# A nanobody against a GRAM domain-containing protein

The target is a GRAM domain-containing protein from a Bacteroidales bacterium.

Target sequence: MKTDKNNAMRIHLLPNETVVKASESKHHKGKDAVMGKLILTNQRILFTDSENAQILLSIFPNCIQEVLPYHTGIFTSKGLEVVLKDGNTVRFTMGNVSDWTRLINKMY

Starting nanobody, numbered sequentially along the chain: QVQLVESGGGSVQAGGSLRLSCVASGDTSSIYTMGWFRQAPGKEREGVAALSTRSGRTYYADSVKGRFTVSLDNAKNTVYLQMNSLKPEDTALYYCAASTLKFSLNIDPEDYAYWGQGTQVTVSA

Nothing here is measured at the bench; the structures and outcomes alike are computed predictions.

## CDR2 and CDR3 along the target strand

Ser55Thr + Leu105Ala ranks far lower than the starting nanobody, which is the initial baseline. In that baseline, Ser55 of CDR2 rests against target Gln65 and hydrogen bonds to Glu66. Leu105 of CDR3 lies across Glu66 and Leu68 on the same target strand, while its backbone pairs with that of Val67. The mutant cannot be placed reliably on the target. Alanine probably leaves too little side chain to cover the strand, although the branched threonine may also contribute.

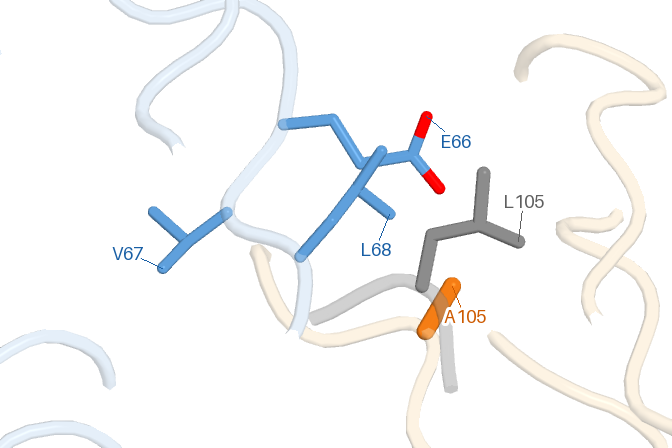
Leu105Ala is shown with the old side chain in gray, the new one in orange, and target Glu66, Val67 and Leu68 in blue. Dashes in these pictures mark polar contacts in a single prediction; the description keeps to bonds found in a majority of the models.

With Lys102Arg + Leu105Ala, the modelled interaction again gets much weaker. Binder Lys102 only grazes target Gln65, Asn105 and Tyr108, and arginine preserves its charge, yet no dependable complex emerges. Suspicion falls on Leu105Ala, which both mutants share, though it is not tested alone. The baseline stays as it is.

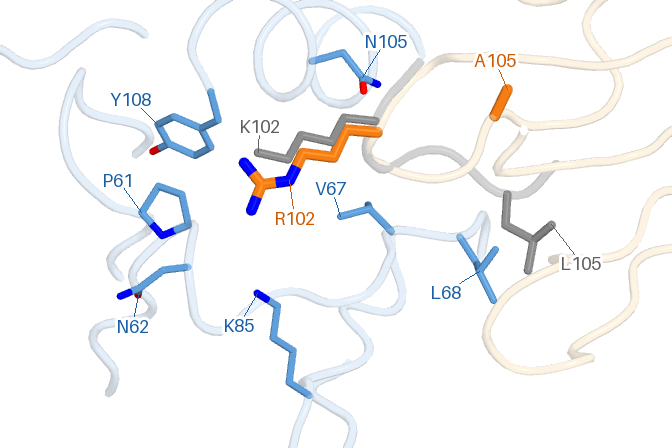
Lys102Arg + Leu105Ala is shown with target residues including Val67, Leu68, Asn105 and Tyr108.

## CDR3 between strand and helix

Ser104Ala comes out ahead in the prediction and becomes the baseline. The binder's serine hydrogen bonds to Asn105 on a target helix. Alanine bonds to the same residue through its backbone, so the hydroxyl appears dispensable. Farther along CDR3, Glu110 and Asp111 gain salt bridges to target Arg102. A small nonpolar side chain may let the loop settle against the helix in a way that brings these charges together.

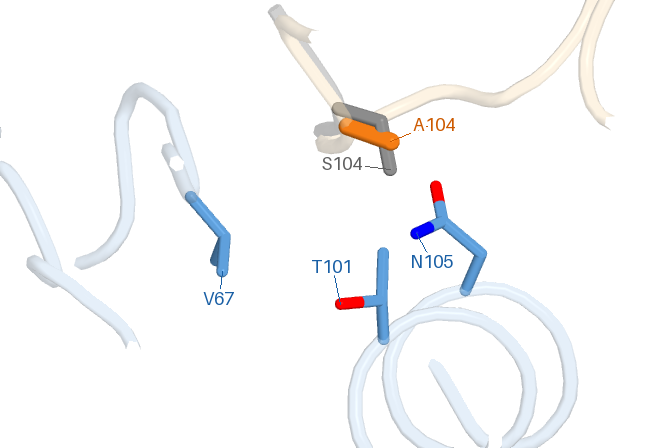
Ser104Ala is shown beside target Val67, Thr101 and Asn105.

Leu101Ala + Leu105Trp is expected to enhance affinity further, and both mutations are carried forward. Shortening binder Leu101 gives up most of its contact with target Asn105. Trp105 keeps the backbone pairing with target Val67, lies against Leu68 and Pro69, and hydrogen bonds to Glu66. An indole seems well suited to this stretch, offering a broad face to the nonpolar residues and an NH to the acid.

Nearby, binder Phe103 gains contact with target Pro61 and Ile104, and binder Ala104 with target Val67. Binder Tyr59 and Asn106 lose touch with target Leu68 and Pro69, respectively. The tryptophan is an appealing explanation for the gain, but the smaller residue at position 101 could also help the loop adjust.

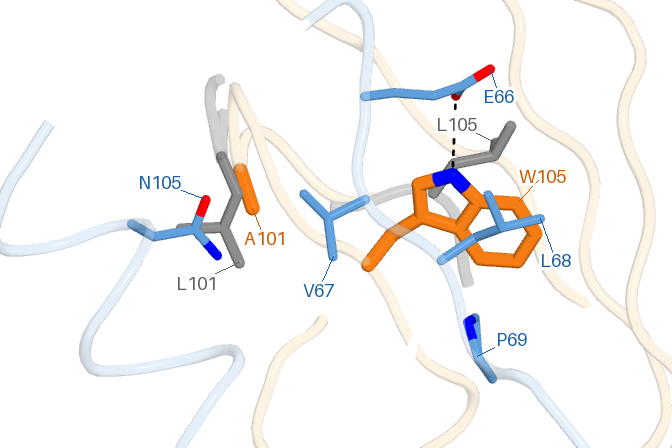
Leu101Ala + Leu105Trp is shown with the target strand from Glu66 to Pro69 and target Asn105.

## CDR2 from target Gln65 to His71

Ser55Phe + Tyr59Pro falls far behind in the prediction and is dropped. In the baseline, binder Ser55 hydrogen bonds to target Glu66, and binder Tyr59 leans on target Pro69 and His71. The mutant has no trustworthy placement from which to read new contacts. Proline removes both an aromatic ring and a backbone NH, which could distort this end of CDR2, but the phenylalanine cannot be cleared of blame.

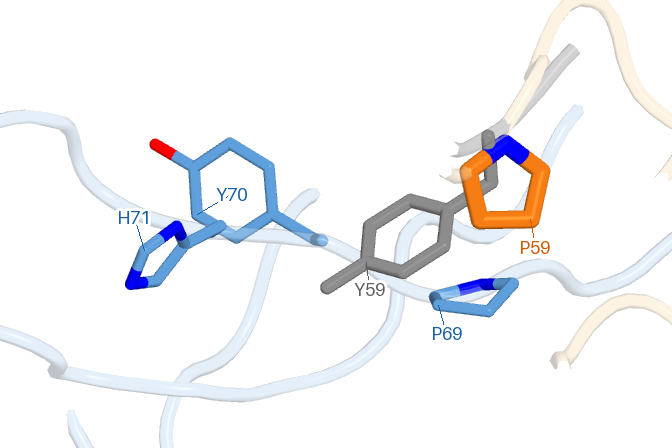
Tyr59Pro is overlaid on the baseline complex near target Pro69, Tyr70 and His71.

At the same positions, Ser55Trp + Tyr59His ranks higher and becomes the baseline. Trp55 trades the serine's hydrogen bond for packing against target Gln65 and Glu66, while His59 retains the tyrosine's contacts with target Pro69 and His71. Binder Arg57 gains a hydrogen bond to Gln65 and close contact with Glu66, as binder Arg54 loses a salt bridge to Glu66. Position 55 evidently has room for a large ring, which makes proline the likelier problem in the preceding mutant. How the benefit divides between tryptophan and histidine is unresolved.

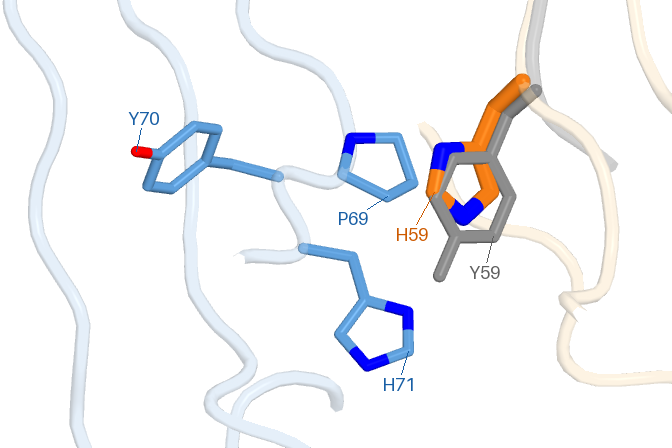
Tyr59His is shown against target Pro69, Tyr70 and His71.

## Binder Phe103 and its CDR3 neighbors

Phe103Tyr is expected to be a far weaker binder and is not kept. The baseline's Phe103 sits among target Pro61, Ile64, Ile104 and Tyr108, with its backbone hydrogen bonded to target Val67 and Asn105. Adding a hydroxyl is enough to leave the binding geometry uncertain. The likely reason is that this largely nonpolar pocket has no room for the extra oxygen, or no partner to compensate for taking it out of water.

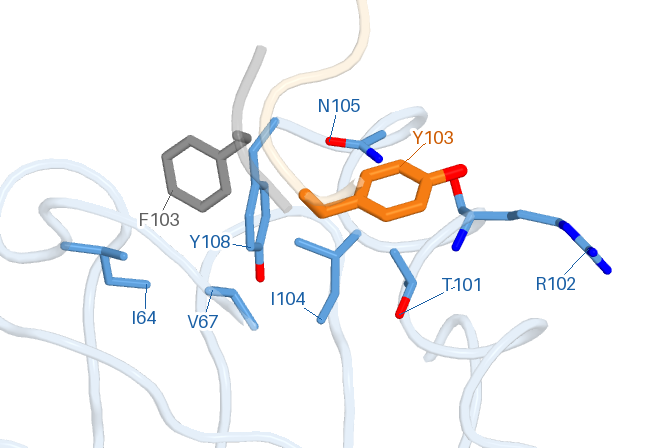
Phe103Tyr is overlaid on the baseline complex among target residues including Ile64, Val67, Ile104 and Tyr108.

Ala101Gly makes the modelled interaction much weaker, so alanine stays. Binder Ala101 only brushes target Asn105, and that contact does not explain why the mutant lacks a reliable position on the target. Since both leucine and alanine support a complex, glycine may add too much flexibility to the backbone leading into Phe103.

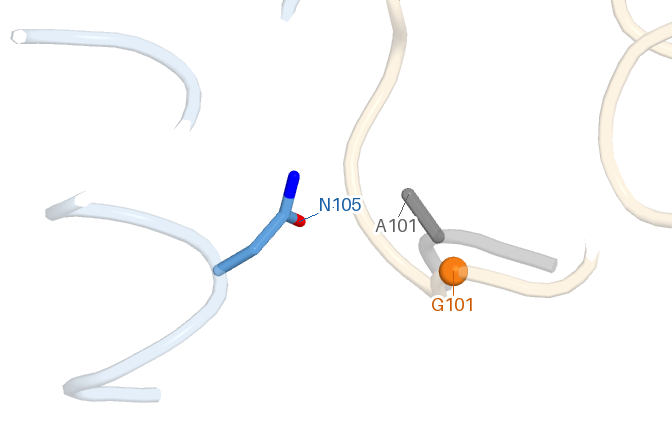
Ala101Gly is overlaid on the baseline complex next to target Asn105.

Trp105Ala + Asp111Glu ranks far below the baseline. Alanine removes the indole that covers target Leu68 and Pro69 and bonds to Glu66. Glutamate keeps the charge that binder Asp111 presents to target Arg102, but on a longer arm. No convincing complex results, and neither mutation is kept. Every mutant carrying Ala105 has now fared poorly, each with a different second mutation, which suggests that backbone pairing needs the support of a large side chain here.

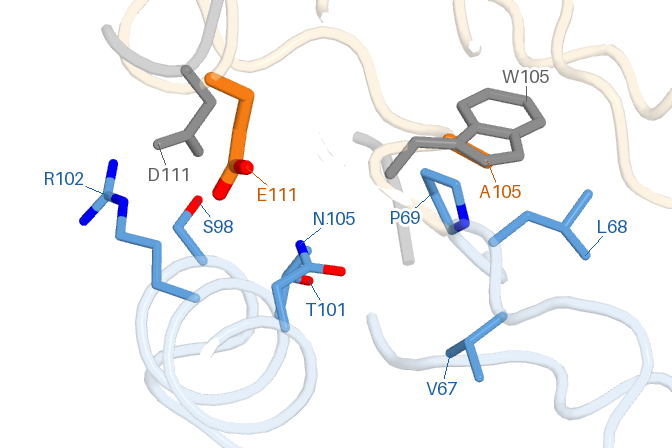
Trp105Ala + Asp111Glu is overlaid on the baseline complex with target residues including Leu68, Pro69 and Arg102.

A large reduction in affinity is expected from Phe103Ile + Ala104Leu, which is set aside. In the baseline, Phe103 fills the nonpolar pocket and Ala104 fits against target Val67, Thr101 and Ile104. The mutant's contacts cannot be assigned with confidence. Both replacements are hydrophobic, so shape is the probable issue: isoleucine lacks the ring's reach and flatness, and leucine may overfill a space suited to a methyl group. Either could be responsible.

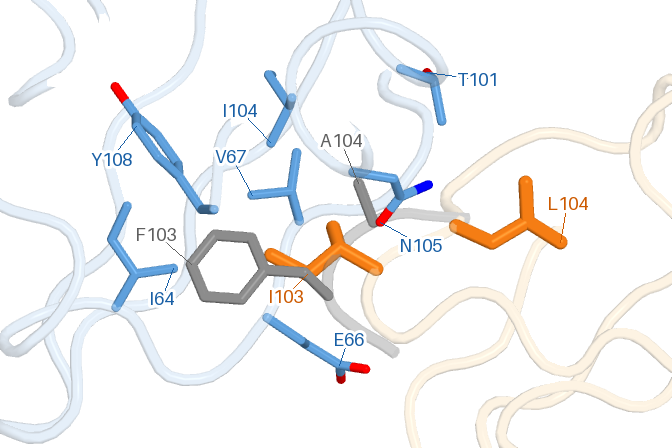
Phe103Ile + Ala104Leu is overlaid on the baseline complex with target residues including Ile64, Val67, Thr101 and Ile104.

Phe103Thr + Ile107Glu also comes out far behind in the prediction, leaving the baseline unchanged. Threonine offers a small, polar side chain to the phenylalanine's pocket, and glutamate puts a charge where binder Ile107 lightly meets target Pro69. The nanobody finds no well-defined seat. An underfilled pocket would agree with the other results at position 103, although the new charge may also unsettle the loop.

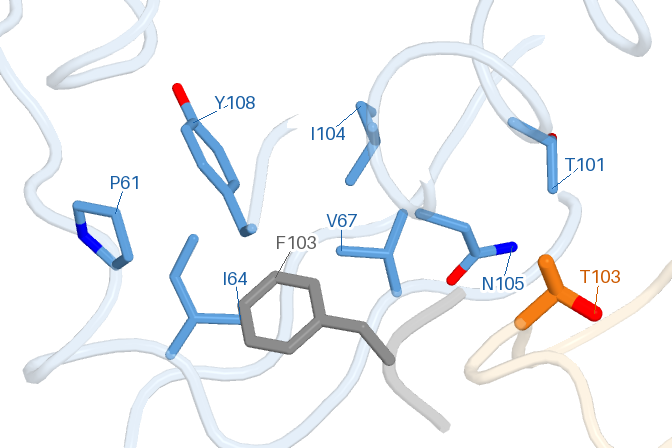
Phe103Thr is overlaid on the baseline complex among target residues including Pro61, Ile64, Ile104 and Tyr108.

## CDR2 side chains and the adjoining CDR3 surface

His59Tyr + Thr100Lys ranks far lower and is not adopted. The restored tyrosine touches target Pro69 and His71 just as histidine does, and neither threonine nor lysine at binder position 100 makes a lasting contact with the target. Binder Asp111 does lose its packing against target Arg102, but the contacts hardly account for so large a drop. Because earlier baselines tolerate Tyr59, an indirect effect of lysine on CDR3 is plausible, though unproven.

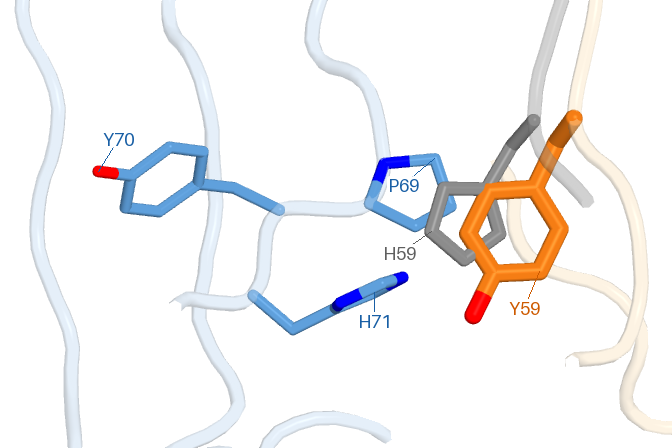
His59Tyr is shown beside target Pro69, Tyr70 and His71.

The modelled interaction weakens sharply with Arg57Gly + Ala104Leu, and the baseline stands. Binder Arg57 normally forms a salt bridge with target Glu66, hydrogen bonds to Gln65, and lies along Glu66, Leu68 and Val83. Glycine can supply neither its charge nor its long aliphatic stem, while leucine again brings bulk to the Ala104 site. With no reliable structure for this complex, lost contacts and crowding remain alternative or combined explanations.

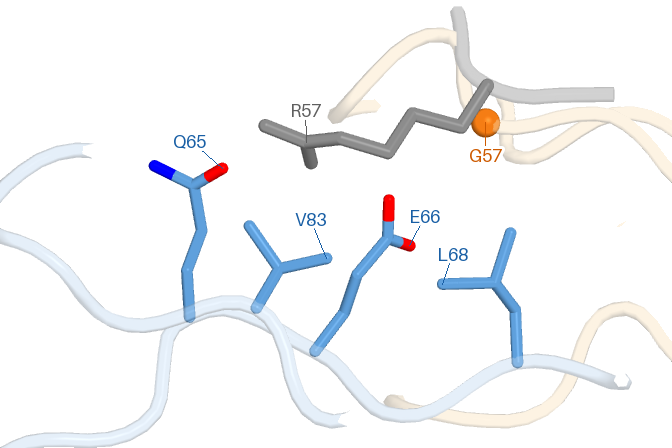
Arg57Gly is overlaid on the baseline complex with target Gln65, Glu66, Leu68 and Val83.

Trp55Ser + Arg57His is expected to be a weaker binder, by a more moderate margin, and is not kept. Both new residues hydrogen bond to target Glu66, and His57 still reaches target Leu68 and Val83. Gone are the tryptophan's packing, the arginine's salt bridge and its bond to target Gln65. Hydrogen bonding alone seems to serve Glu66 less well than a countercharge with a ring alongside, although the two mutations are not separated.

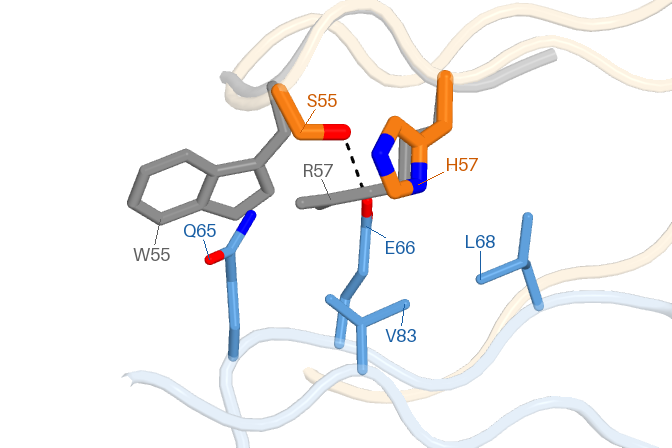
Trp55Ser + Arg57His is shown with target Gln65, Glu66, Leu68 and Val83.

## CDR3 at target Val67 and Arg102

Ala104Met + Glu110Gly is expected to reduce affinity greatly, so neither mutation is retained. Methionine puts a long side chain where alanine meets target Val67, Thr101 and Ile104, and glycine removes a salt-bridge partner of target Arg102. The mutant's orientation on the target is uncertain. Crowding would fit the results for Ala104Leu, but the lost charge and a looser backbone are also credible causes.

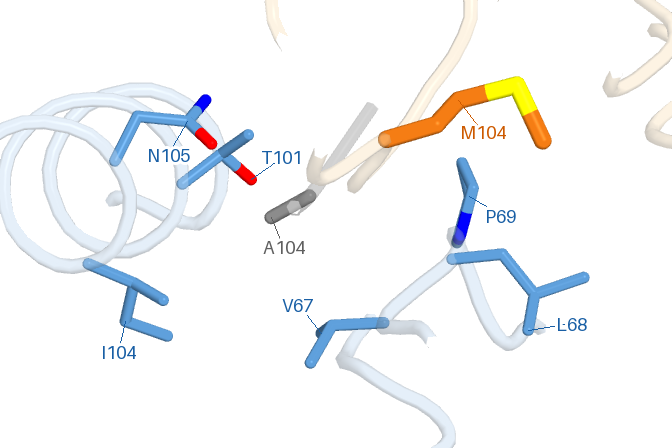
Ala104Met is overlaid on the baseline complex with target residues including Val67, Thr101, Ile104 and Asn105.

Ala104Pro + Trp105Pro ranks far lower and is discarded. In the baseline, the backbone of Ala104 hydrogen bonds to target Asn105, and that of Trp105 pairs with target Val67. No dependable arrangement is found for the mutant. Consecutive prolines lack backbone NH groups and restrict the loop's shape, so they probably disrupt this bonding, in addition to removing the indole.

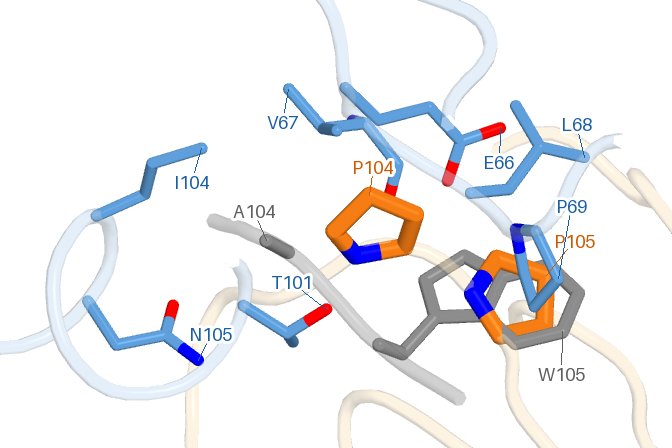
Ala104Pro + Trp105Pro is overlaid on the baseline complex with target Glu66 to Pro69, Thr101, Ile104 and Asn105.

## The interface as a whole

The best design carries Ser55Trp + Tyr59His + Leu101Ala + Ser104Ala + Leu105Trp. It ranks far higher than the starting nanobody, and its interface is predicted with confidence.

Final sequence: QVQLVESGGGSVQAGGSLRLSCVASGDTSSIYTMGWFRQAPGKEREGVAALSTRWGRTHYADSVKGRFTVSLDNAKNTVYLQMNSLKPEDTALYYCAASTAKFAWNIDPEDYAYWGQGTQVTVSA

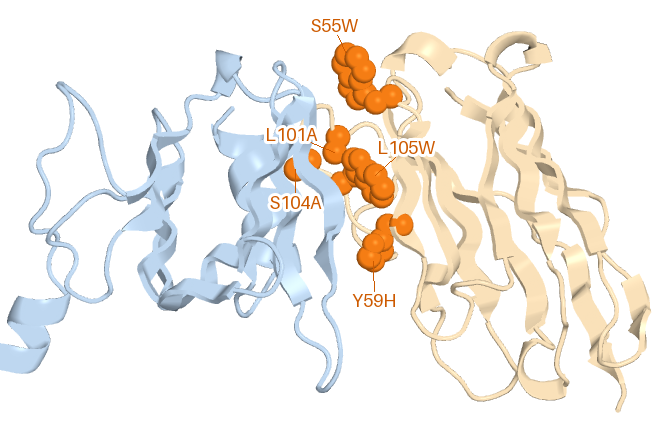
The final complex is shown with the target in pale blue, the binder in pale orange, and the side chains that differ from the start as orange spheres.

The predictions favor a binder whose residues 103 to 105 lie between the target's strand and helix, with backbone hydrogen bonds to target Val67 and Asn105. Position 103 prefers phenylalanine in its nonpolar pocket, where even tyrosine is poorly tolerated. Position 104 does best with a small alanine. Position 105 appears to need a large hydrophobic residue, and tryptophan offers a hydrogen bond to target Glu66 as well.

On one flank, the favored CDR2 surrounds target Glu66 with the hydroxyl of Ser52, the ring of Trp55 and the positive charge of Arg57. Binder His59 sets a ring against target Pro69 and His71, and framework Asp62 hydrogen bonds to the latter. On the other flank, the binder's acidic Asp108, Glu110 and Asp111 pair with target Arg102.

The predictions argue most directly against tyrosine at binder position 103 and glycine at 101. On the less certain evidence of paired mutations, they also discourage smaller residues at 103, bulk at 104, alanine at 105, proline at 59, 104 or 105, lysine at 100, and removal of the charges that face target Glu66 and Arg102.